# Design review: an antibody Fv against a DUF2442 domain-containing protein

## The starting design

The starting design is an antibody Fv, a pair of heavy and light variable domains, directed at a DUF2442 domain-containing protein from Betaproteobacteria. Modelling does not settle how it sits on the target, so none of its contacts can be assigned reliably. All structures and outcomes here are model-based predictions, untested by experiment.

Target sequence: MAMSEQSIQAALDKGRQLDQVQPKAIAVRIAATRLILRFDNGAEVTVPVALLPDAVASAVPQDAAHVVIEGGGHHLYWPNLDAGLYIPGLCARATFGELAQAA

Starting design: VH: QVELVQSGAEVKKPGESLKISCKGSGYNFGKYDMGWVRQAPGKGLEWMGEILLKHDEIEYSPSFQGQVTISADKSISTAYLQWSSLKASDTAMYYCARLHGVEGYFDYWGQGTLVTVSS VL: DIALTQPASVSGSPGQSITISCTGTSSDIGHYNSVSWYQQHPGKAPKLMIYEVSKRPSGVSNRFSGSKSGNTASLTISGLQAEDEADYYCSSPSVIYVGWVFGGGTKLTVL

Folding the sequences together gives this model.
């Protein structure tokens, strides 16, 4: 119990620390077969729709386009699909594939 | 000096094909999106579609899907809009415009290509 | 039928301020913070005046300002001048079309 709770708290603390230093997404759009992200550091990342959750990748275009940025710029959420993802993890998979699985 | 220069005015008959062009200069052509916008005589602006030049992918407005073909040749910094069979209702001014797709705006516009389709 | 709604015309006298409205839905203006405004003089291509709701490109007078509230965006032109006489169009991305929607246009007359 105590060791499990300490491990949980350490993970939460690390997550908050990463959130503070990681770039924040400030704009998102889906166009054609791409999800396009703009970050507050000026970076733009484009990710194939096929790398999104299956619920999004198989959705009708209007529902897939209904995406919002949440979690201080680190999460995407699709209200009509009740689907979400962690942006840094997506970006890592889009660039390094399976090498980024531990993110 | 960002500049978009479009091909000249066209007078066509129904059923004829047409391909109009938009040449970009003064910027990295392949790093921006290019949109096509129609303006019928005396009417407003209508988004037709766009090409995501970084990825060579095309998005069409539902109103124009299957009606036109958007393409580009990055080696000559040129985007194209093409009809296989023109209709009289295609009579309009056609603009290309450089698109900031994520931020959502068209910052530089071509001078327009007037297409007149009549018998 | 799937355009942002603008008044057909607006008029003002030199030196006055005028506001042009642009009303959409929760699927466009209400969803995105990406409203843009374009000025078009007769026979000319449109020119970007405002982007991302309220930002001005370099070279656009600070007499032009933009805002939005809910599903309605506004373009305000202060210190109206004769050269401001033109058609004005708003635009927004739309999740319904997975693309861009323009307003029907507003003719500004300077009296």
């Amino acid at each position: 119990m105590a060791m499990s709770e300490q491990s949980i708290q350490a993970a939460l603390d690390k997550g908050r620390q990463l959130d503070q230093v990681q770039p924040k997404a400030i704009a998102v759009r889906i166009a054609a077969t791409r999800l396009i992200l703009r970050f507050d550091n000026g970076a733009e990342v484009t990710v194939p729709v096929a790398l999104l959750p299956d619920a999004v990748a198989s959705a009708v275009p209007q529902d897939a386009a209904h995406v919002v940025i949440e979690g201080g710029g680190h999460h995407l959420y699709w209200p009509n699909l009740d689907a979400g993802l962690y942006i840094p993890g997506l970006c890592a998979r889009a660039t390094f594939g399976e090498l980024a699985q531990a993110a | 000096q960002v500049e978009l220069v479009q091909s000249g005015a066209e007078v066509k008959k129904p059923g004829e094909s047409l391909k109009i062009s938009c040449k970009g200069s003064g910027y990295n052509f392949g790093k921006y999106d290019m949109g096509w916008v129609r303006q019928a005589p005396g009417k407003g602006l209508e988004w037709m579609g766009e090409i995501l030049l970084k990825h060579d992918e095309i998005e069409y407005s539902p109103s124009f899907q299957g009606q036109v073909t958007i393409s580009a040749d990055k080696s000559i910094s040129t985007a194209y809009l093409q009809w296989s069979s023109l209709k009289a209702s295609d009579t309009a001014m056609y603009y290309c415009a450089r698109l900031h797709g994520v931020e959502g705006y068209f910052d530089y516009w071509g001078q327009g290509t007037l297409v007149t389709v009549s018998s | 039928d799937i355009a942002l709604t603008q008044p057909a015309s607006v008029s003002g006298s030199p030196g006055q301020s005028i506001t042009i409205s642009c009303t959409g839905t929760s699927s466009d203006i209400g969803h995105y913070n990406s409203v843009s405004w374009y000025q078009q003089h007769p026979g000319k291509a449109p020119k970007l005046m405002i982007y991302e709701v309220s930002k001005r490109p370099s070279g656009v007078s600070n007499r032009f300002s933009g805002s939005k509230s809910g599903n309605t965006a506004s373009l305000t032109i202060s210190g109206l001048q004769a050269e401001d006489e033109a058609d004005y169009y708003c635009s927004s991305p739309s999740v319904i079309y997975v693309g861009w929607v323009f307003g029907g246009g507003t003719k500004l007359t300077v009296l």

Residues are numbered sequentially along each chain, not by an antibody scheme, and binder residues are labelled heavy or light. Each trial is built on and compared with the reference, the best design up to that point.

## Heavy CDR2 and the light-chain loops

Next to the reference, the heavy Leu52Trp variant is predicted to bind the target worse. The substitution replaces a branched aliphatic side chain in heavy CDR2 with a much larger indole. The extra bulk may be hard to accommodate, but neither version docks reliably enough to show a clash.

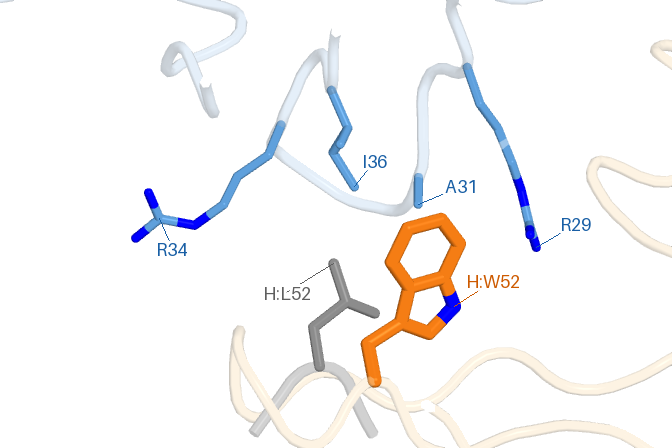
Heavy Leu52Trp, with the old side chain in gray, the new one in orange, and target Arg29, Ala31, Arg34 and Ile36 in blue. The close-ups each come from a single predicted structure, whose polar contacts are dashed; the text counts only contacts that most of the models share.

In silico, the light Val98Tyr variant's affinity declines relative to the reference. Tyrosine puts a long aromatic side chain with a polar tip where light CDR3 has a compact hydrophobic one. The binding orientation is uncertain before and after, so contacts cannot explain the decline.

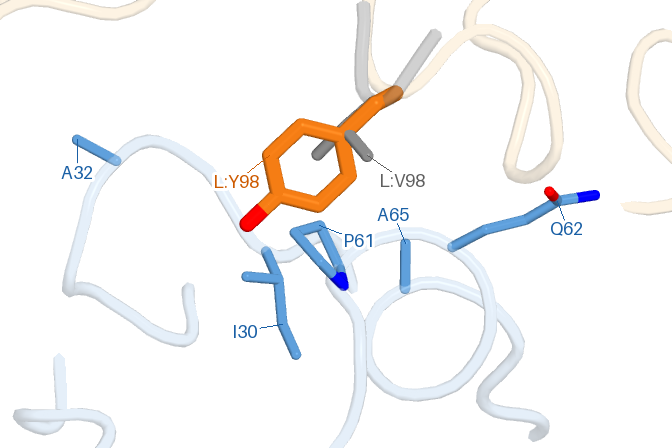
Light Val98Tyr, shown with target Ile30, Ala32, Pro61, Gln62 and Ala65.

After light His31Ala, the binder is expected to bind more loosely. Alanine strips this light CDR1 position of a ring that can both pack and form hydrogen bonds. With the complex still unsettled, there is no telling which ability, if either, is missed.

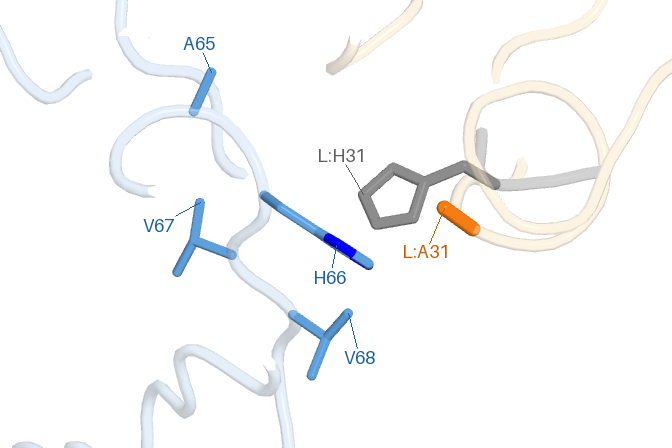
Light His31Ala, shown with target Ala65, His66, Val67 and Val68.

Were the binder to take on heavy His55Ser, the predicted result would be a loss of binding. Serine keeps this heavy CDR2 position polar but has less reach and surface than histidine. Polarity alone may therefore be insufficient, although no dependable pose is available to check that reading.

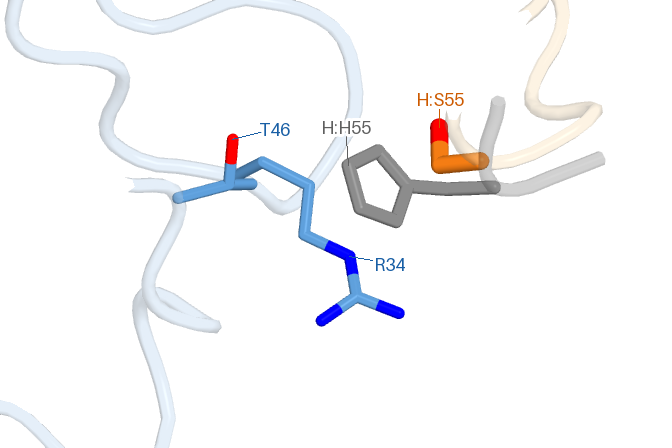
Heavy His55Ser, shown with target Arg34 and Thr46.

The computed verdict on heavy Leu52Ala is reduced binding, again without a trustworthy placement. Both a larger and a smaller side chain fall behind leucine, which suggests that the position prefers intermediate bulk. The starting design remains the reference.

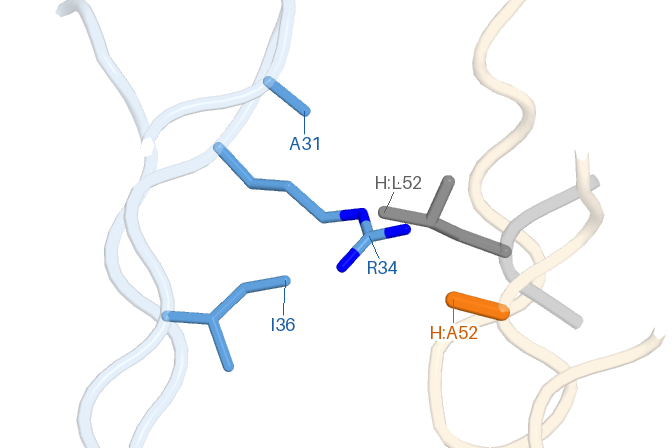
Heavy Leu52Ala, shown with target Ala31, Arg34 and Ile36.

## Light CDR3 and the surface around target Arg29 and Gln62

Put simply, light Pro93Leu + light Ile96Thr is predicted to make this binder stick more tightly. The Fv now takes up a defined position on the target. Light Leu93 rests against target Arg29, on a strand, while light Thr96 only grazes target Gln62, in a helix.

Leucine can cover the aliphatic stretch of an arginine side chain, and removing proline frees the loop backbone. Either effect could help, but this trial alone cannot divide the credit between the substitutions. Both are carried forward into the new reference.

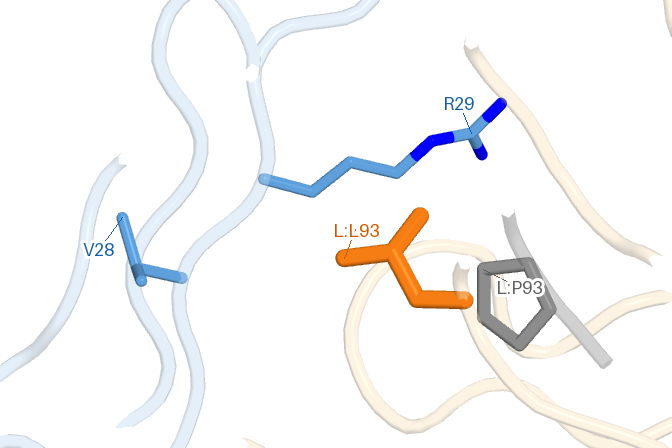
Light Pro93Leu, shown with target Val28 and Arg29.

Compared with that reference, the heavy Glu59Ile + light Trp100Asp variant is modelled to bind about equally well. Heavy Glu59, in CDR2, lies against target Ala31 and hydrogen-bonds to the backbone of target Ala32. Isoleucine touches both alanines but cannot make that bond. In light CDR3, Asp100 trades tryptophan's packing against target Arg29 for a salt bridge.

Elsewhere, the light chain gains contacts with target Gln62, Ala65 and Val67, while heavy Glu103 stops packing against target Arg38. These gains and losses may cancel. Neither substitution is kept.

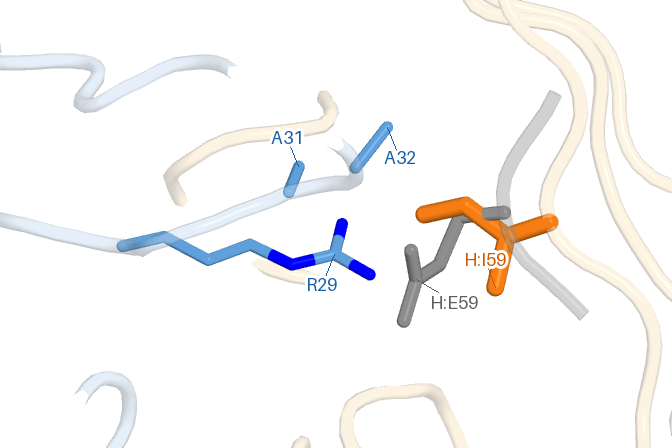
Heavy Glu59Ile, shown with target Arg29, Ala31 and Ala32.

The light Val98Leu variant's computed affinity improves over the reference. Valine and leucine both sit against target Pro61 and Gln62 in the helix, so no new partner accounts for the gain. Leucine's extra reach plausibly gives a closer fit without the rigid, polar-tipped ring of the tyrosine tried earlier. Light Leu98 joins the reference.

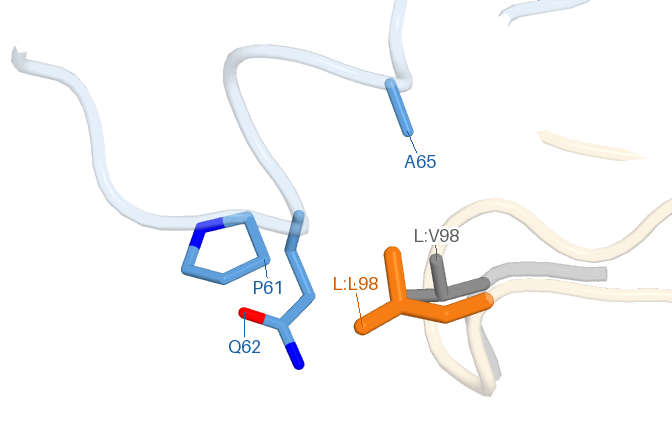
Light Val98Leu, shown with target Pro61, Gln62 and Ala65.

After light Thr96Ile, which restores the starting residue, the binder is expected to bind much as before. Either side chain merely brushes target Gln62. This indifference suggests that light Pro93Leu supplies most of the earlier paired gain. The reference keeps light Thr96.

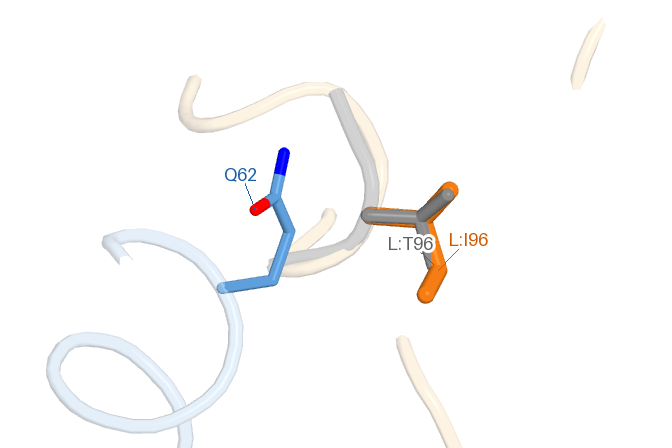
Light Thr96Ile, shown with target Gln62.

## Heavy and light loops across the target's strands and helix

Were the binder to take on heavy Glu103Leu + light Leu93Asp, the modelled result would be a large loss of binding. Heavy Glu103, in CDR3, forms a salt bridge with target Arg38, whereas leucine only skims target Ala27. Light Asp93 still lies against target Arg29 and adds a salt bridge to it.

Heavy Val102 gains contact with target Glu44, but heavy Lys54 loses its salt bridge to that residue, and the heavy Gly101 backbone loses its hydrogen bond to target Arg29. The new charge pair apparently cannot offset these losses, though neither substitution can be blamed individually. The pair is set aside.

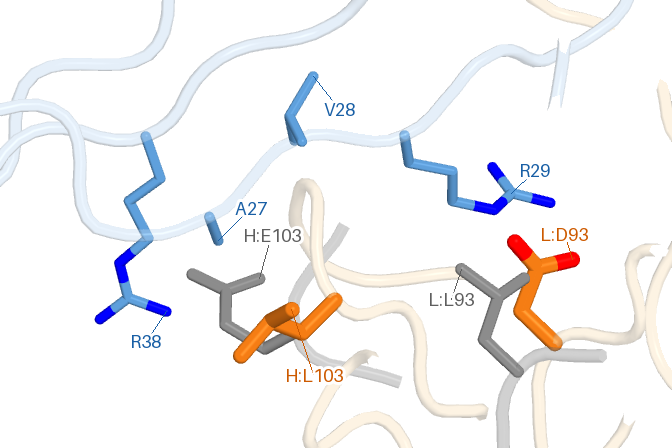
Heavy Glu103Leu + light Leu93Asp, shown with target Ala27, Val28, Arg29 and Arg38.

The predicted verdict on light His31Trp + light Leu98Tyr is sharply reduced binding. Light His31 rests on target Val68, while tryptophan meets target His66 in the adjoining loop. Light Tyr98 keeps leucine's contact with target Gln62 but loses target Pro61. The larger rings may fit this surface poorly. That agrees with the earlier light Val98Tyr trial, but tryptophan's share is unknown, and the reference stands.

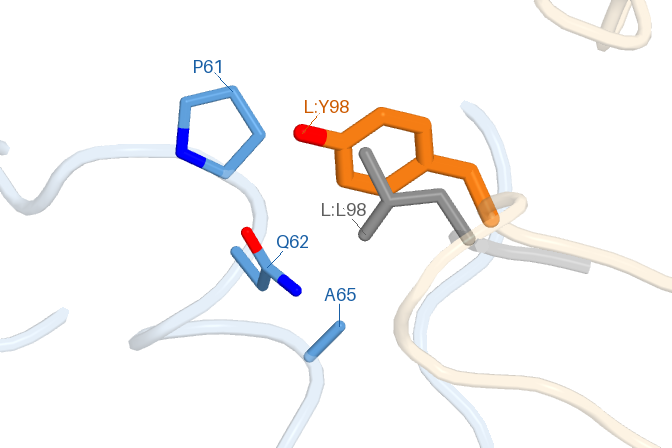
Light Leu98Tyr, shown with target Pro61, Gln62 and Ala65.

Heavy Leu52Asp is predicted to make the binder stick far less tightly. Leucine lightly touches target Ala31 and Ile36, while aspartate finds no lasting partner. Heavy CDR3 picks up some packing, but the salt bridge from heavy Lys54 to target Glu44 disappears, as does the packing of light Tyr32 against target Val67.

A carboxylate is probably costly beside this nonpolar patch. Together with the tryptophan and alanine trials, the result points to a medium-sized hydrophobic side chain, and heavy Leu52 stays.

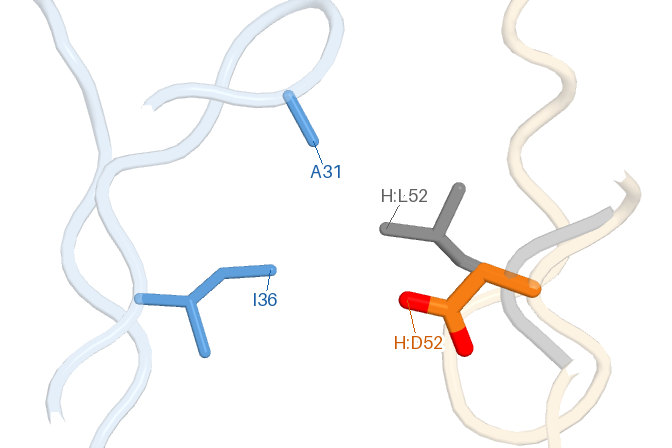
Heavy Leu52Asp, shown with target Ala31 and Ile36.

Next to the reference, the light Gly99Ala variant is computed to bind far worse. This CDR3 glycine makes glancing contact with target Arg29, and alanine makes no consistent contact at all. So small a difference hardly explains the drop. The loop may need a backbone shape or close spacing that only glycine allows, and the glycine is retained.

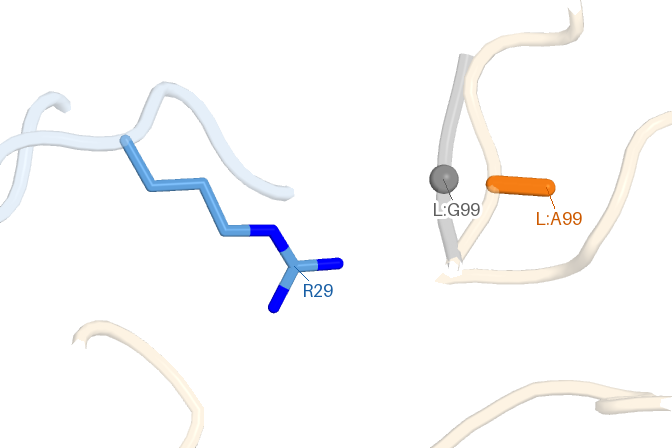
Light Gly99Ala, shown with target Arg29.

## The CDR3 loops at target Arg38 and Arg29

In silico, the affinity of the heavy Glu103Tyr + light His31Arg variant falls steeply relative to the reference. The substitutions remove the carboxylate paired with target Arg38 and the ring resting on target Val68. They also make the binder more positive against an arginine-rich site, which may contribute. The variant can no longer be placed reliably, so its contacts are unknown, and it is not kept.

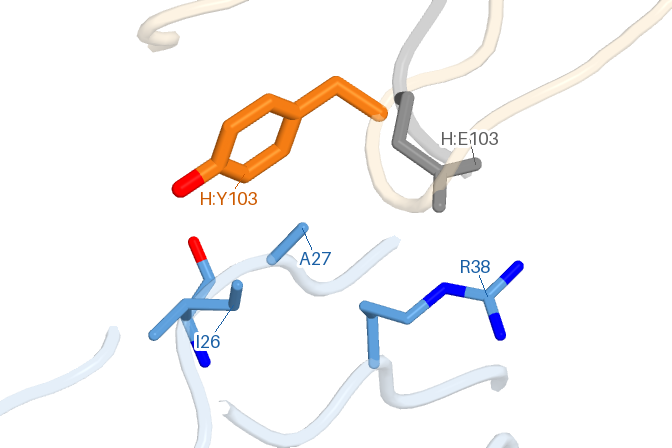
Heavy Glu103Tyr, with the variant laid onto the earlier design's pose, shown with target Ile26, Ala27 and Arg38.

After heavy Glu103Tyr alone, the binder is expected to bind much more loosely than the reference. Tyrosine settles against target Ala27 and gives up the salt bridge to target Arg38. Light Glu52 pairs with that arginine instead, and heavy Val102 gains target Arg38 and Glu44. However, heavy Gly101 loses its hydrogen bond to target Arg29, and light His31 leaves target Val68.

This substitution is thus enough for a large predicted loss without light His31Arg. Heavy Glu103 stays, and its salt bridge may help to position the whole loop.

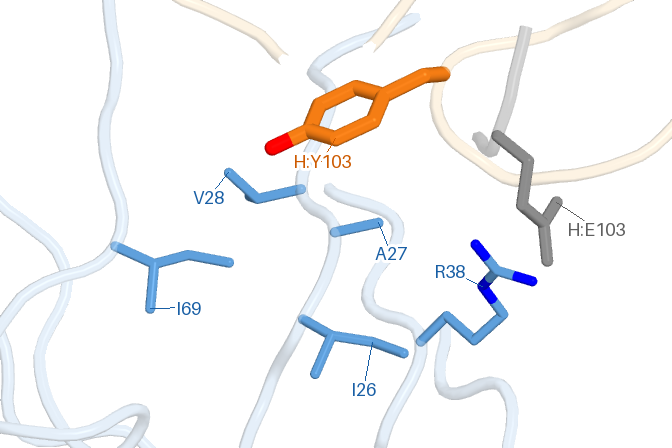
Heavy Glu103Tyr, shown with target Ile26, Ala27, Val28, Arg38 and Ile69.

Were the binder to take on heavy Val102Phe, the predicted result would be a severe loss of binding. Valine nestles against target Ala27, Val28 and Ile36. Phenylalanine keeps these and also reaches target Arg29 and Arg38. Heavy His55 gains contacts with target Ile36 and Glu44, and heavy Glu59 swaps its hydrogen bond to the target Ala32 backbone for a salt bridge with target Arg29. Light Tyr32 loses both its packing and its hydrogen bond to target Val67.

The ring seems to win contacts by shifting the Fv at the expense of others. Valine remains in the reference.

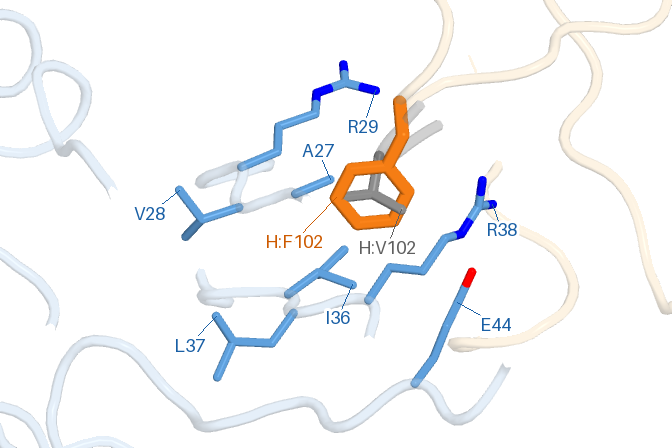
Heavy Val102Phe, shown with target Ala27, Val28, Arg29, Ile36, Leu37, Arg38 and Glu44.

The computed verdict on light Trp100Ile is improved binding. Both side chains press against target Arg29, but with isoleucine present, heavy Val102 also reaches target Leu37 and Arg38. The smaller side chain may let heavy CDR3 seat more closely while preserving nonpolar contact with target Arg29. Aspartate is also small, but it is charged and appears only in a paired trial, so size alone is not established as the cause. Light Ile100 is carried forward.

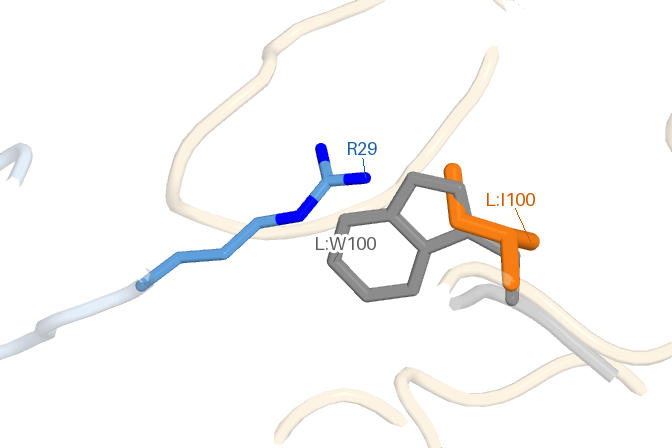
Light Trp100Ile, shown with target Arg29.

## The whole interface

The highest-ranked design carries light Pro93Leu + Ile96Thr + Val98Leu + Trp100Ile, with the heavy chain unchanged. It is predicted to bind far better than the start, and its interface is modelled with moderate confidence.

Final design: VH: QVELVQSGAEVKKPGESLKISCKGSGYNFGKYDMGWVRQAPGKGLEWMGEILLKHDEIEYSPSFQGQVTISADKSISTAYLQWSSLKASDTAMYYCARLHGVEGYFDYWGQGTLVTVSS VL: DIALTQPASVSGSPGQSITISCTGTSSDIGHYNSVSWYQQHPGKAPKLMIYEVSKRPSGVSNRFSGSKSGNTASLTISGLQAEDEADYYCSSLSVTYLGIVFGGGTKLTVL

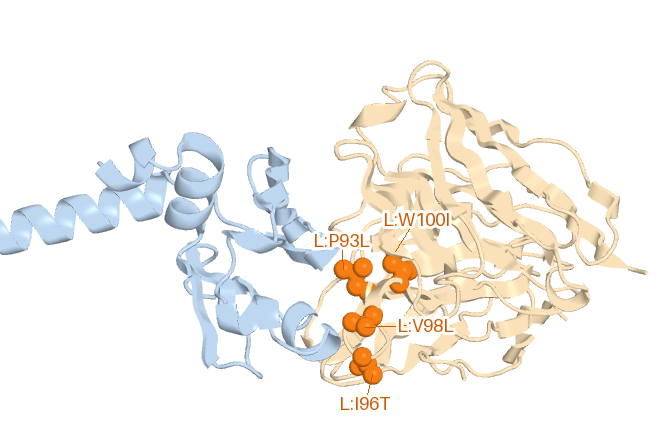
The whole final complex, with the target in pale blue, the binder in pale orange and the side chains that differ from the start as orange spheres.

## What this target wants from a binder

The predictions favor acidic partners for the arginines on the target's strands. Heavy Glu50 pairs with target Arg29, heavy Glu57 with target Arg34, and heavy Glu103 with target Arg38, though only the last pairing is probed by substitution. Heavy Lys54 supplies the opposite charge for target Glu44. Hydrogen bonds from heavy Glu57, heavy Glu59 and light Tyr32 reach the target backbone at Thr33, Ala32 and Val67, respectively.

Between these polar contacts, the models prefer moderately sized aliphatic side chains: light Leu93 and Ile100 against target Arg29, light Leu98 on the helix, heavy Val102 on the strands, and heavy Leu52 beside target Ala31. They also favor keeping light Gly99, light His31 and heavy His55, while light position 96 accepts threonine or isoleucine.

The predictions argue against large aromatic rings at heavy positions 52, 102 and 103 and light position 98, and against alanine or aspartate at heavy position 52. An added contact or salt bridge is no assurance of tighter predicted binding when existing ones are lost along with it.